Engineer: The target is a putative pterin-4-alpha-carbinolamine dehydratase from Chloroflexota.

Target sequence: MTSVPLTDVEIASALNDLPGWERDGDALTRTVTFDAYLAGAAFASAVGVLAEGLGHHPDLYIGYKKVTVRFNTHDAGGKITAKDVAAARAVNALRVSQANSELTSTRIPRTIGPRLSDLLC

Starting antibody Fv, numbered sequentially along each chain: VH: EVQLVESGGGLVQPGGSLKLSCAASGFTFSNHRIHWVRQASGKGLEWVGRIESKYNGYATAYAASMRGRLTISRDDSKNTAFLQMNSLKSDDTAMYYCVIDADVILEQWGQGTLVTVSS VL: DIVMTQSPLSLSVTPGEPASISCRSSQSSLFSPLAGLLEWYLQKPGQSPQPLIYLVSDRASGVPDRFSGSGSGTDFTLKIIRVEAEDAGTYYCMQRGPFSNTFGQGTRLEIK

Folding the sequences together gives this model.
């Protein structure tokens, strides 16, 4: 497995399994809205705790009742790698109440094939 | 070809010290967290500790039972991680594995090096 | 440190039949955002461990779809729909924490 930049085709394919995420140049981003500011702050904190477990940290932008999570891989020239895809999947697996946008449940995963595992190999 | 080769195991007396090495090739070693995991004969896997990549400041973490006796280090210029063990006890006898972390999965494991602590 | 408790610790299964292994975490609610960093590993006899499942339910590369992982919070399950001879070995769950990681005790799966 390696931390090499993904091709445009690989990124597009990975995004098919990452509901709510989009490509912003050389980063993967997701913006989640909330009914209350505190819910957004709690979500951002949860993402921070998760990032420590991953050893891979996003930029977090906490706005009024919204949070943007942004991943890229600094040691790959600031490009998108399989690390960013894996981190985005982990964020989508978080169970956080009070989001205005529904997060995809991890209980019934999407099965478009093992693309993430291919990228990690 | 990704490869991990542990070395430095052997027979050591209680109270002694030993330094294990993990030589890596076939990938950008400096980008990865490295773990040490051990397994006593006929027993389960036990996580020993890890060292972060350069970009996370080489921070280390250890299992509670190991703190104070172990030091994990790395030399990215040699693609090598190390496990320094001190004050060894007989229950430290185990196969020691070096493991490459892909953040969400312990992707690549070495073959292990055997440490035997016996009088 | 988190304690991971697997059940059963040993399992004997006839080829073609299902197997189910559970894993429970002692992880504090303070670190509940890490719950999804739950992985499964297989150690076949005489071999180093190999990855099987990550992020609770995602299969590692080359792992057949008869393997599935599920769970949330502190309770997780690995299932094998139809056990095959090459599935023999010891299965471990592992939970990542903020400062340490913990393997379960292992579940030995024997075939026949």
């Amino acid at each position: 497995m390696t931390s090499v930049p993904l091709t445009d085709v690989e990124i597009a394919s990975a995004l098919n399994d990452l509901p709510g995420w989009e490509r912003d140049g050389d980063a993967l981003t997701r913006t989640v809205t909330f009914d209350a500011y505190l819910a957004g702050a709690a979500f951002a904190s949860a993402v921070g705790v998760l990032a420590e477990g991953l050893g891979h940290h996003p930029d977090l932008y906490i706005g009024y009742k919204k949070v943007t999570v942004r991943f890229n891989t600094h040691d790959a020239g600031g490009k998108i790698t399989a690390k960013d895809v894996a981190a985005a999947r982990a964020v989508n697996a978080l169970r956080v109440s009070q989001a205005n946008s529904e997060l995809t449940s991890t209980r019934i995963p999407r099965t478009i094939g093992p693309r993430l595992s291919d990228l990690l190999c | 070809e990704v490869q991990l080769v542990e070395s430095g195991g052997g027979l050591v007396q209680p109270g002694g010290s030993l330094k294990l090495s993990c030589a890596a090739s076939g990938f950008t070693f400096s980008n990865h967290r490295i773990h040490w995991v051990r397994q006593a004969s006929g027993k389960g896997l036990e996580w020993v500790g890890r060292i972060e990549s350069k970009y996370n400041g080489y921070a280390t973490a250890y299992a509670a039972s190991m703190r104070g006796r172990l030091t994990i280090s790395r030399d990215d210029s040699k693609n090598t991680a190390f496990l320094q063990m001190n004050s060894l006890k007989s229950d430290d006898t185990a196969m020691y594995y070096c493991v490459i972390d892909a953040d969400v999965i312990l992707e690549q494991w070495g073959q292990g090096t055997l440490v035997t602590v016996s009088s | 440190d988190i304690v991971m408790t697997q059940s059963p610790l040993s399992l004997s299964v006839t080829p073609g039949e299902p197997a189910s292994i559970s894993c429970r975490s002692s992880q504090s609610s303070l670190f509940s955002p890490l719950a999804g960093l739950l992985e499964w590993y297989l150690q076949k006899p005489g071999q180093s461990p190999q990855p099987l499942i990550y992020l609770v339910s995602d299969r590692a590369s080359g792992v057949p779809d008869r393997f599935s992982g599920s769970g949330s919070g502190t309770d997780f399950t690995l299932k094998i729909i139809r056990v095959e001879a090459e599935d023999a070995g010891t299965y471990y769950c592992m939970q990542r924490g903020p400062f340490s990681n913990t393997f379960g005790q292992g579940t030995r799966l024997e075939i026949k």

Analyst: All structures and binding outcomes here are computed, and none has been measured.

Engineer: How does the heavy-chain His32→Glu design bind compared with the starting baseline?

Analyst: It is predicted to bind about as well. This CDR-H1 position keeps its contact with target Met1 and gains a salt bridge to target Lys83. However, the pose shifts, and heavy-chain Arg33 loses its hydrogen bond to target Gly53 and its contact with Gly55. These changes may cancel out. The baseline stays.

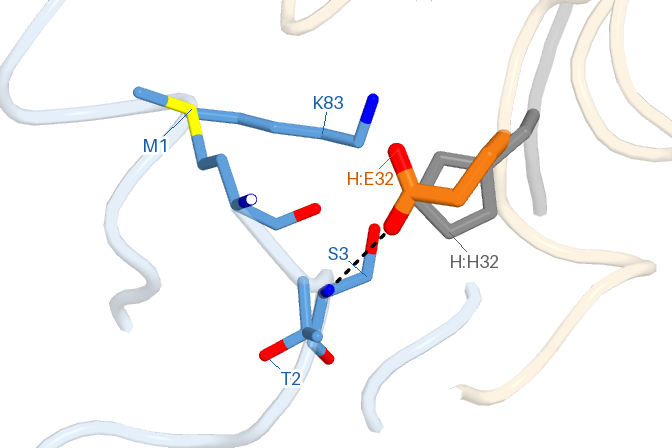
Heavy-chain His32→Glu near target Met1 and Lys83, with the old side chain gray, the new one orange and target residues blue. These views use one predicted model apiece and draw its polar contacts as dashes; only those that persist from model to model count as bonds in the text.

Engineer: Is heavy-chain Ile100→Tyr tighter, looser or the same?

Analyst: Looser, in the prediction. In CDR-H3, isoleucine rests against target Met1, whereas tyrosine hydrogen-bonds to its backbone. The pose moves, and heavy-chain Glu107 bonds to that backbone too. The new polar contacts may not repay the lost nonpolar fit, so Ile100 stays.

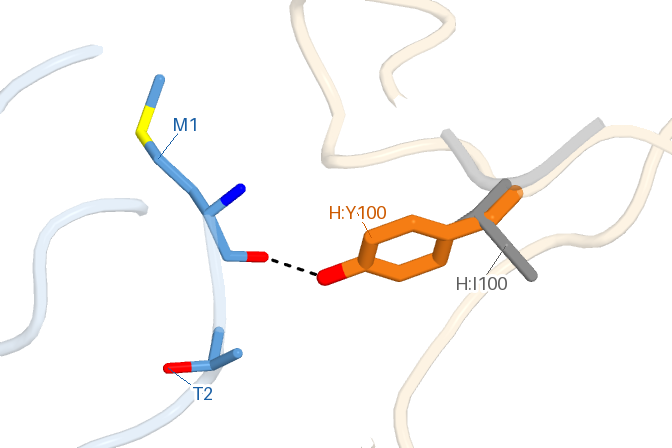
Heavy-chain Ile100→Tyr beside target Met1 and Thr2.

Engineer: What does heavy-chain Arg33→Ser + Tyr55→His + light-chain Pro33→Arg do to the strength of the complex?

Analyst: It is expected to weaken it greatly, and no reliable pose emerges. In the baseline, heavy-chain Arg33 hydrogen-bonds to the backbone of target Gly53 and Leu54, and Tyr55 lies against target His74 and Asp75. Light-chain Pro33 meets target Ala46 and Val49. Serine probably lacks the reach for those bonds, and arginine may suit that nonpolar patch poorly, but neither is tested alone. All are dropped.

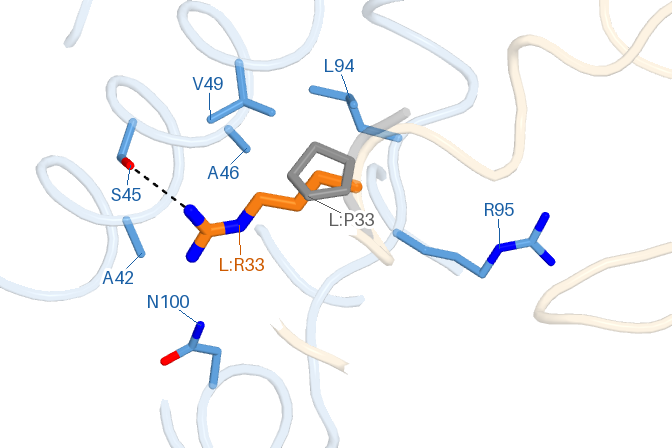
Light-chain Pro33→Arg with target Ala46, Val49 and Leu94.

Engineer: Does heavy-chain Tyr55→Arg + Ala102→Pro + light-chain Leu34→Tyr + Arg96→Trp affect binding?

Analyst: It seems to: predicted binding falls sharply, with no dependable pose. Besides replacing the heavy-chain Tyr55 ring, this design removes light-chain Leu34, which sits on target Val49 and Leu50. Heavy-chain Ala102 and light-chain Arg96 only graze target Leu120 and Gly53, respectively. The added bulk or proline's rigidity might disturb the fit. The baseline stays.

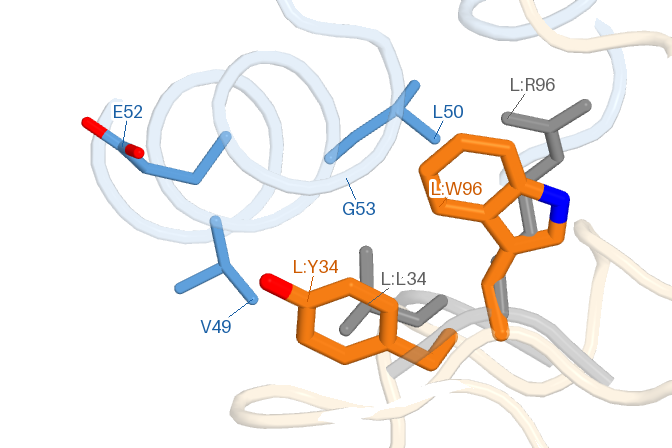
Light-chain Leu34→Tyr + Arg96→Trp laid onto the baseline pose, near target Val49, Leu50, Glu52 and Gly53.

Engineer: Does light-chain Arg59→Tyr make the antibody less effective at binding?

Analyst: No, it is modelled as about equally effective. Neither side chain makes a lasting target contact from this CDR-L2 position, which probably explains why losing the charge matters little. Arg59 stays.

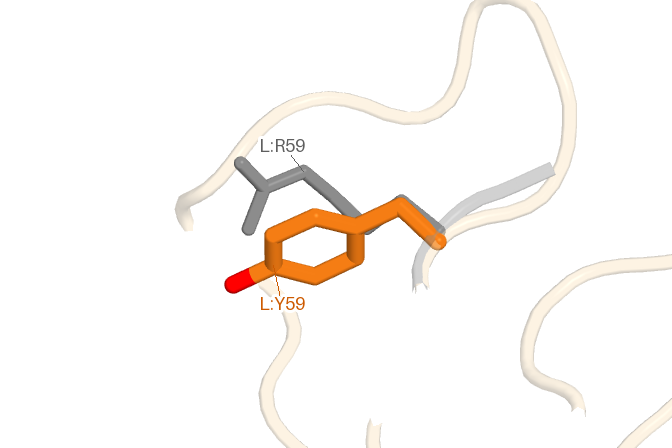
Light-chain Arg59→Tyr, with no target residue close enough to draw.

Engineer: Gain, loss or no change from heavy-chain Ile100→Thr + light-chain Leu55→Phe + Arg96→Gly?

Analyst: A large predicted loss, with no trustworthy pose. Threonine offers less nonpolar surface where isoleucine meets target Met1. Phenylalanine adds bulk where leucine meets target Ala90, and glycine removes a side chain that brushes target Gly53. Any of these could contribute, and none is kept.

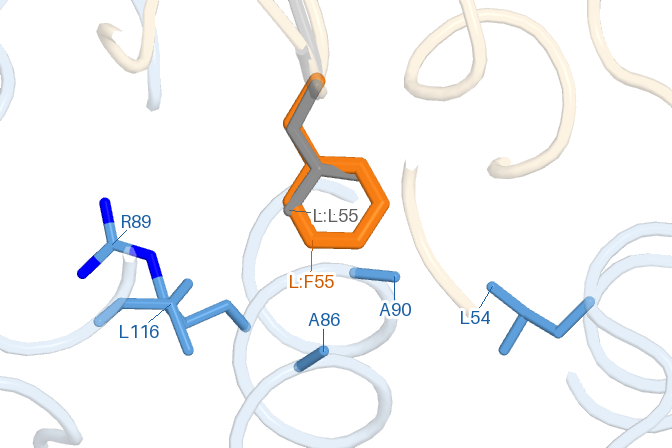
Light-chain Leu55→Phe laid onto the baseline pose, near target Ala86, Arg89 and Ala90.

Engineer: How does heavy-chain Ile100→Pro + Ile105→Val + light-chain Tyr54→Trp compare with the baseline?

Analyst: It is predicted to bind more weakly. Heavy-chain position 100 still touches target Met1, and position 105 has no persistent contact either way. At light-chain framework position 54, tyrosine meets target Leu116, but tryptophan lies against Ala86 and Arg89. The pose shifts and heavy-chain Asp103 loses its salt bridge to target Lys83, which may account for the decline. The baseline stays.

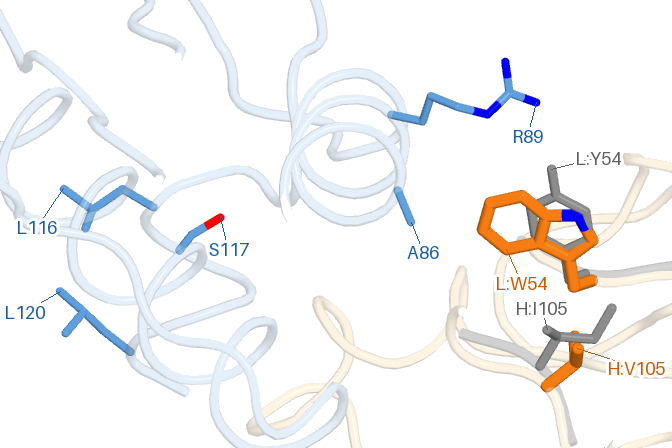
Light-chain Tyr54→Trp + heavy-chain Ile105→Val near target Ala86, Arg89 and Leu116.

Engineer: What is the verdict on heavy-chain Asn31→Ser + His32→Glu + Asp103→Gly + light-chain Gly36→Val?

Analyst: Tighter, as modelled, and it becomes the baseline. Heavy-chain Ser31 hydrogen-bonds to target Asp75 and keeps the backbone bond to target Lys83. Heavy-chain Glu32 bonds to the backbone of target Thr2 and takes over the Lys83 salt bridge from Asp103, whose replacement only skims the target. Light-chain Val36 adds nonpolar contact with target Ala93 and Leu94.

In the shifted pose, heavy-chain Val104 reaches target Leu54, and light-chain Arg96 and Pro98 meet target Gly53 and Glu52. Light-chain Leu34 and Leu37 lose contact with target Leu50 and Gly53. Glu32 alone makes little difference, so the gain seems to need some of its companions.

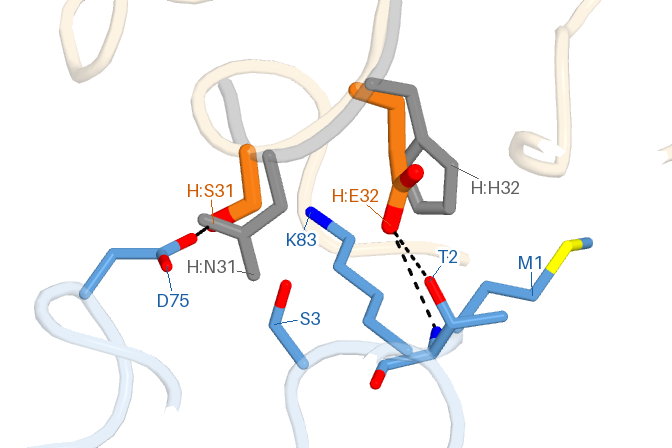
Heavy-chain Asn31→Ser + His32→Glu near target Thr2, Asp75 and Lys83, with the old binder laid onto the new pose.

Engineer: What does heavy-chain Ser53→Lys do to the complex?

Analyst: It is predicted to strengthen it. Serine makes no stable contact from CDR-H2, while the longer, positive lysine forms a salt bridge with target Asp75. Heavy-chain Tyr55 gains a hydrogen bond to target His74, and light-chain Arg96 gains one to the backbone of target Gly53. These apparently outweigh the lost bond from heavy-chain Ser31 to Asp75 and the like charges now close together: Lys53 near target Lys83, and heavy-chain Glu52 near target Glu52. Lys53 joins the baseline.

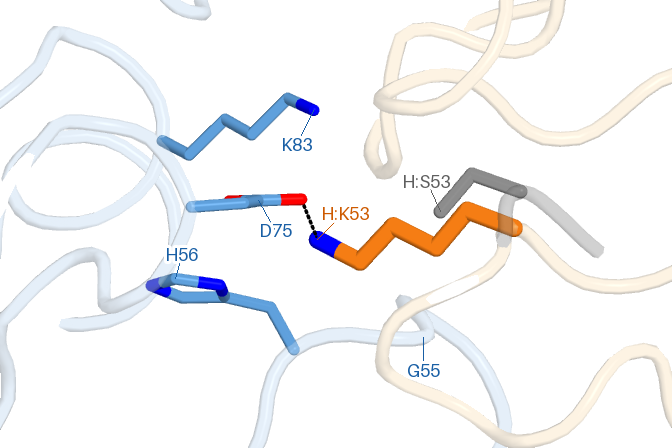
Heavy-chain Ser53→Lys near target Asp75 and Lys83.

Engineer: Tell me whether heavy-chain Phe27→Met + Glu32→Ser + Arg33→Tyr + Glu52→Tyr affects binding.

Analyst: It seems to: computed binding weakens greatly. Heavy-chain positions 27 and 32 both let go of target Met1, and 32 also loses its hydrogen bond to target Ser3 and the Lys83 salt bridge. The tyrosines bond to the target backbone around Gly55, and one removes the repulsion from target Glu52. But the pose moves, and further contacts with target Met1, Gly53 and Leu119 vanish. The new bonds apparently cannot compensate, so the baseline stays.

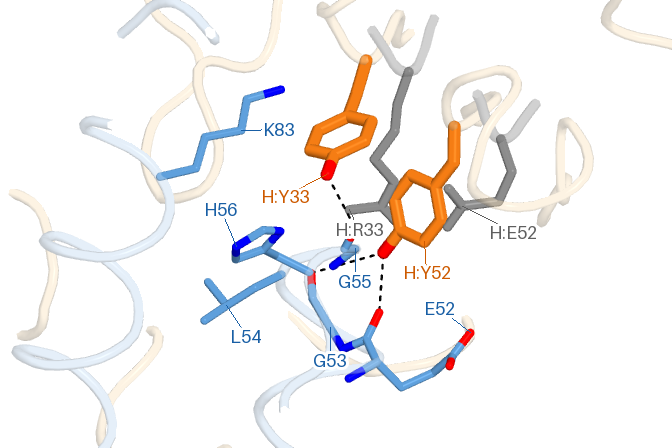
Heavy-chain Arg33→Tyr + Glu52→Tyr beside target Glu52, Gly53, Leu54 and Gly55.

Engineer: Does light-chain Phe31→Asn + Ser32→Pro + Pro33→Ala make binding less effective?

Analyst: No, it is predicted to be more effective. In CDR-L1, Asn31 gives up most of phenylalanine's contact with target Leu119. Pro32 settles against target Pro114, where serine only grazed Leu94, and Ala33 meets target Val49 and Leu50 instead of Ala46 and Val49. Moving the proline may shape the loop better for this nonpolar surface. All three enter the baseline together.

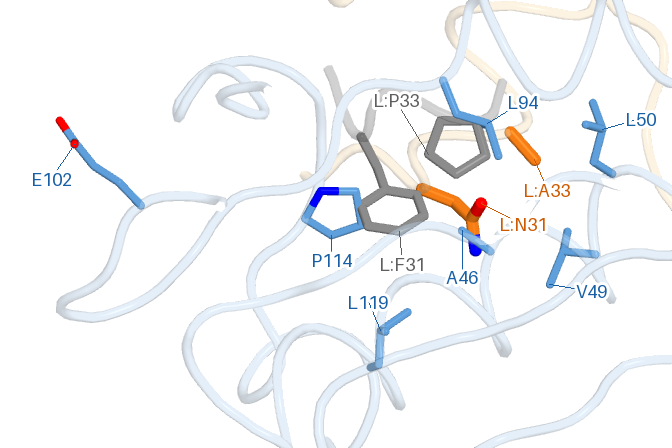
Light-chain Phe31→Asn + Pro33→Ala near target Val49, Leu50, Pro114 and Leu119.

Engineer: Is heavy-chain Ser31→Asn + Asn56→Phe + light-chain Pro98→Gly a gain, a loss or no change?

Analyst: A large loss, by prediction. Heavy-chain Asn31 touches target Asp75 but lacks the backbone bond to Lys83. Heavy-chain Phe56 trades a hydrogen bond to the backbone of target Gly55 for contact with His57. Light-chain Gly98 retains little of proline's contact with target Val49 and Glu52. Heavy-chain Arg33 also loses target Leu54 and Gly55, bonding to the Glu52 backbone instead. Disruption around that target loop is a plausible cause. The baseline stays.

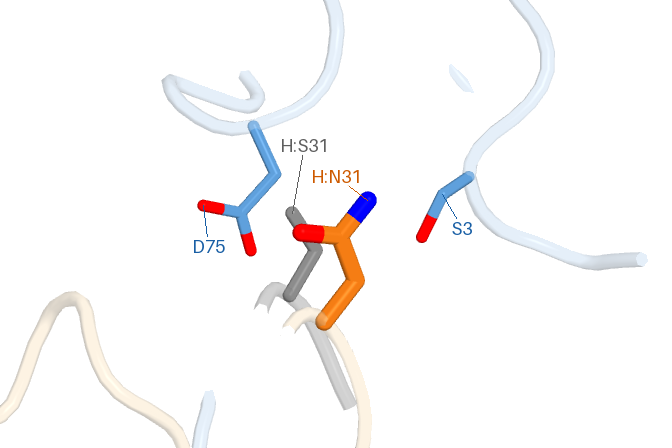
Heavy-chain Ser31→Asn near target Ser3 and Asp75.

Engineer: How does heavy-chain Ser31→Ala bind relative to the baseline?

Analyst: About equally, in the prediction. Alanine touches target Asp75 and preserves the backbone bond to Lys83, so the serine hydroxyl appears dispensable here. Ser31 stays.

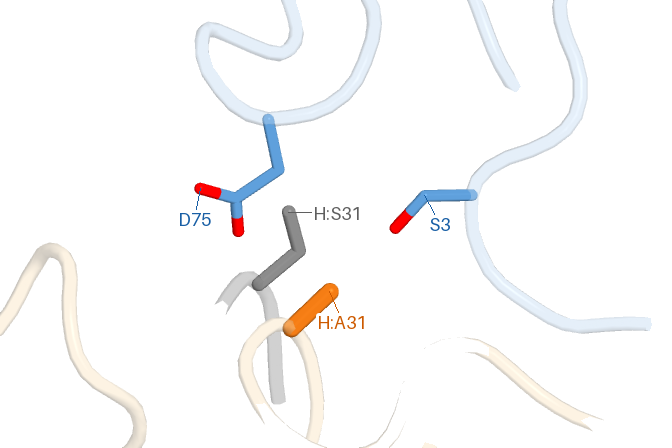
Heavy-chain Ser31→Ala near target Ser3 and Asp75.

Engineer: Tighter, looser or the same with heavy-chain Glu107→Asp?

Analyst: Much the same, as computed. The shorter acid no longer keeps contact with target Met1, suggesting that this CDR-H3 contact contributes little. Glu107 stays.

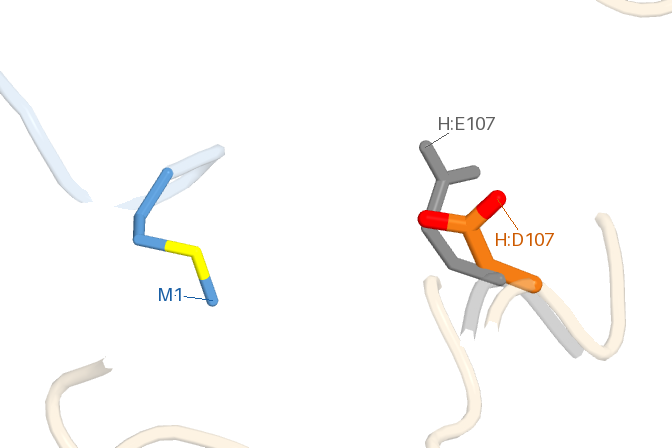
Heavy-chain Glu107→Asp near target Met1.

Engineer: Which design is best overall?

Analyst: The one carrying heavy-chain Asn31→Ser + His32→Glu + Ser53→Lys + Asp103→Gly + light-chain Phe31→Asn + Ser32→Pro + Pro33→Ala + Gly36→Val. It is predicted to bind far better than the start, with a confidently modelled interface.

Final sequence: VH: EVQLVESGGGLVQPGGSLKLSCAASGFTFSSERIHWVRQASGKGLEWVGRIEKKYNGYATAYAASMRGRLTISRDDSKNTAFLQMNSLKSDDTAMYYCVIDAGVILEQWGQGTLVTVSS VL: DIVMTQSPLSLSVTPGEPASISCRSSQSSLNPALAVLLEWYLQKPGQSPQPLIYLVSDRASGVPDRFSGSGSGTDFTLKIIRVEAEDAGTYYCMQRGPFSNTFGQGTRLEIK

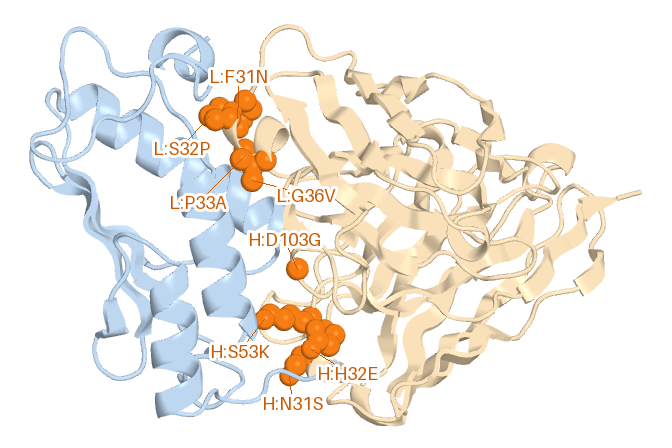
The whole final complex, with the target pale blue, the binder pale orange and side chains that differ from the start as orange spheres.

Engineer: What does this target want from a binder?

Analyst: The predictions favor complementary charges: heavy-chain Lys53 for target Asp75, heavy-chain Glu32 for target Lys83, and light-chain Asp58 for target Arg89. Only Lys53 shows a benefit on its own. They also favor hydrogen-bond donors for the target backbone from Gly53 to Gly55, supplied by heavy-chain Arg33 and Asn56 and light-chain Arg96.

Modest nonpolar side chains suit the target helices around Val49, Leu50, Leu54, Ala86, Ala90 and Ala93: light-chain Ala33, Val36, Leu37, Leu55 and Pro98, and heavy-chain Val104. Light-chain Pro32 covers target Pro114, while heavy-chain rings at 27 and 55 cover target Met1 and His74.

The predictions argue against tyrosine at heavy-chain 100. Less certainly, because the substitutions come in groups, they disfavor replacing the backbone-binding residues or putting larger aromatics or a charge against the nonpolar helix surfaces.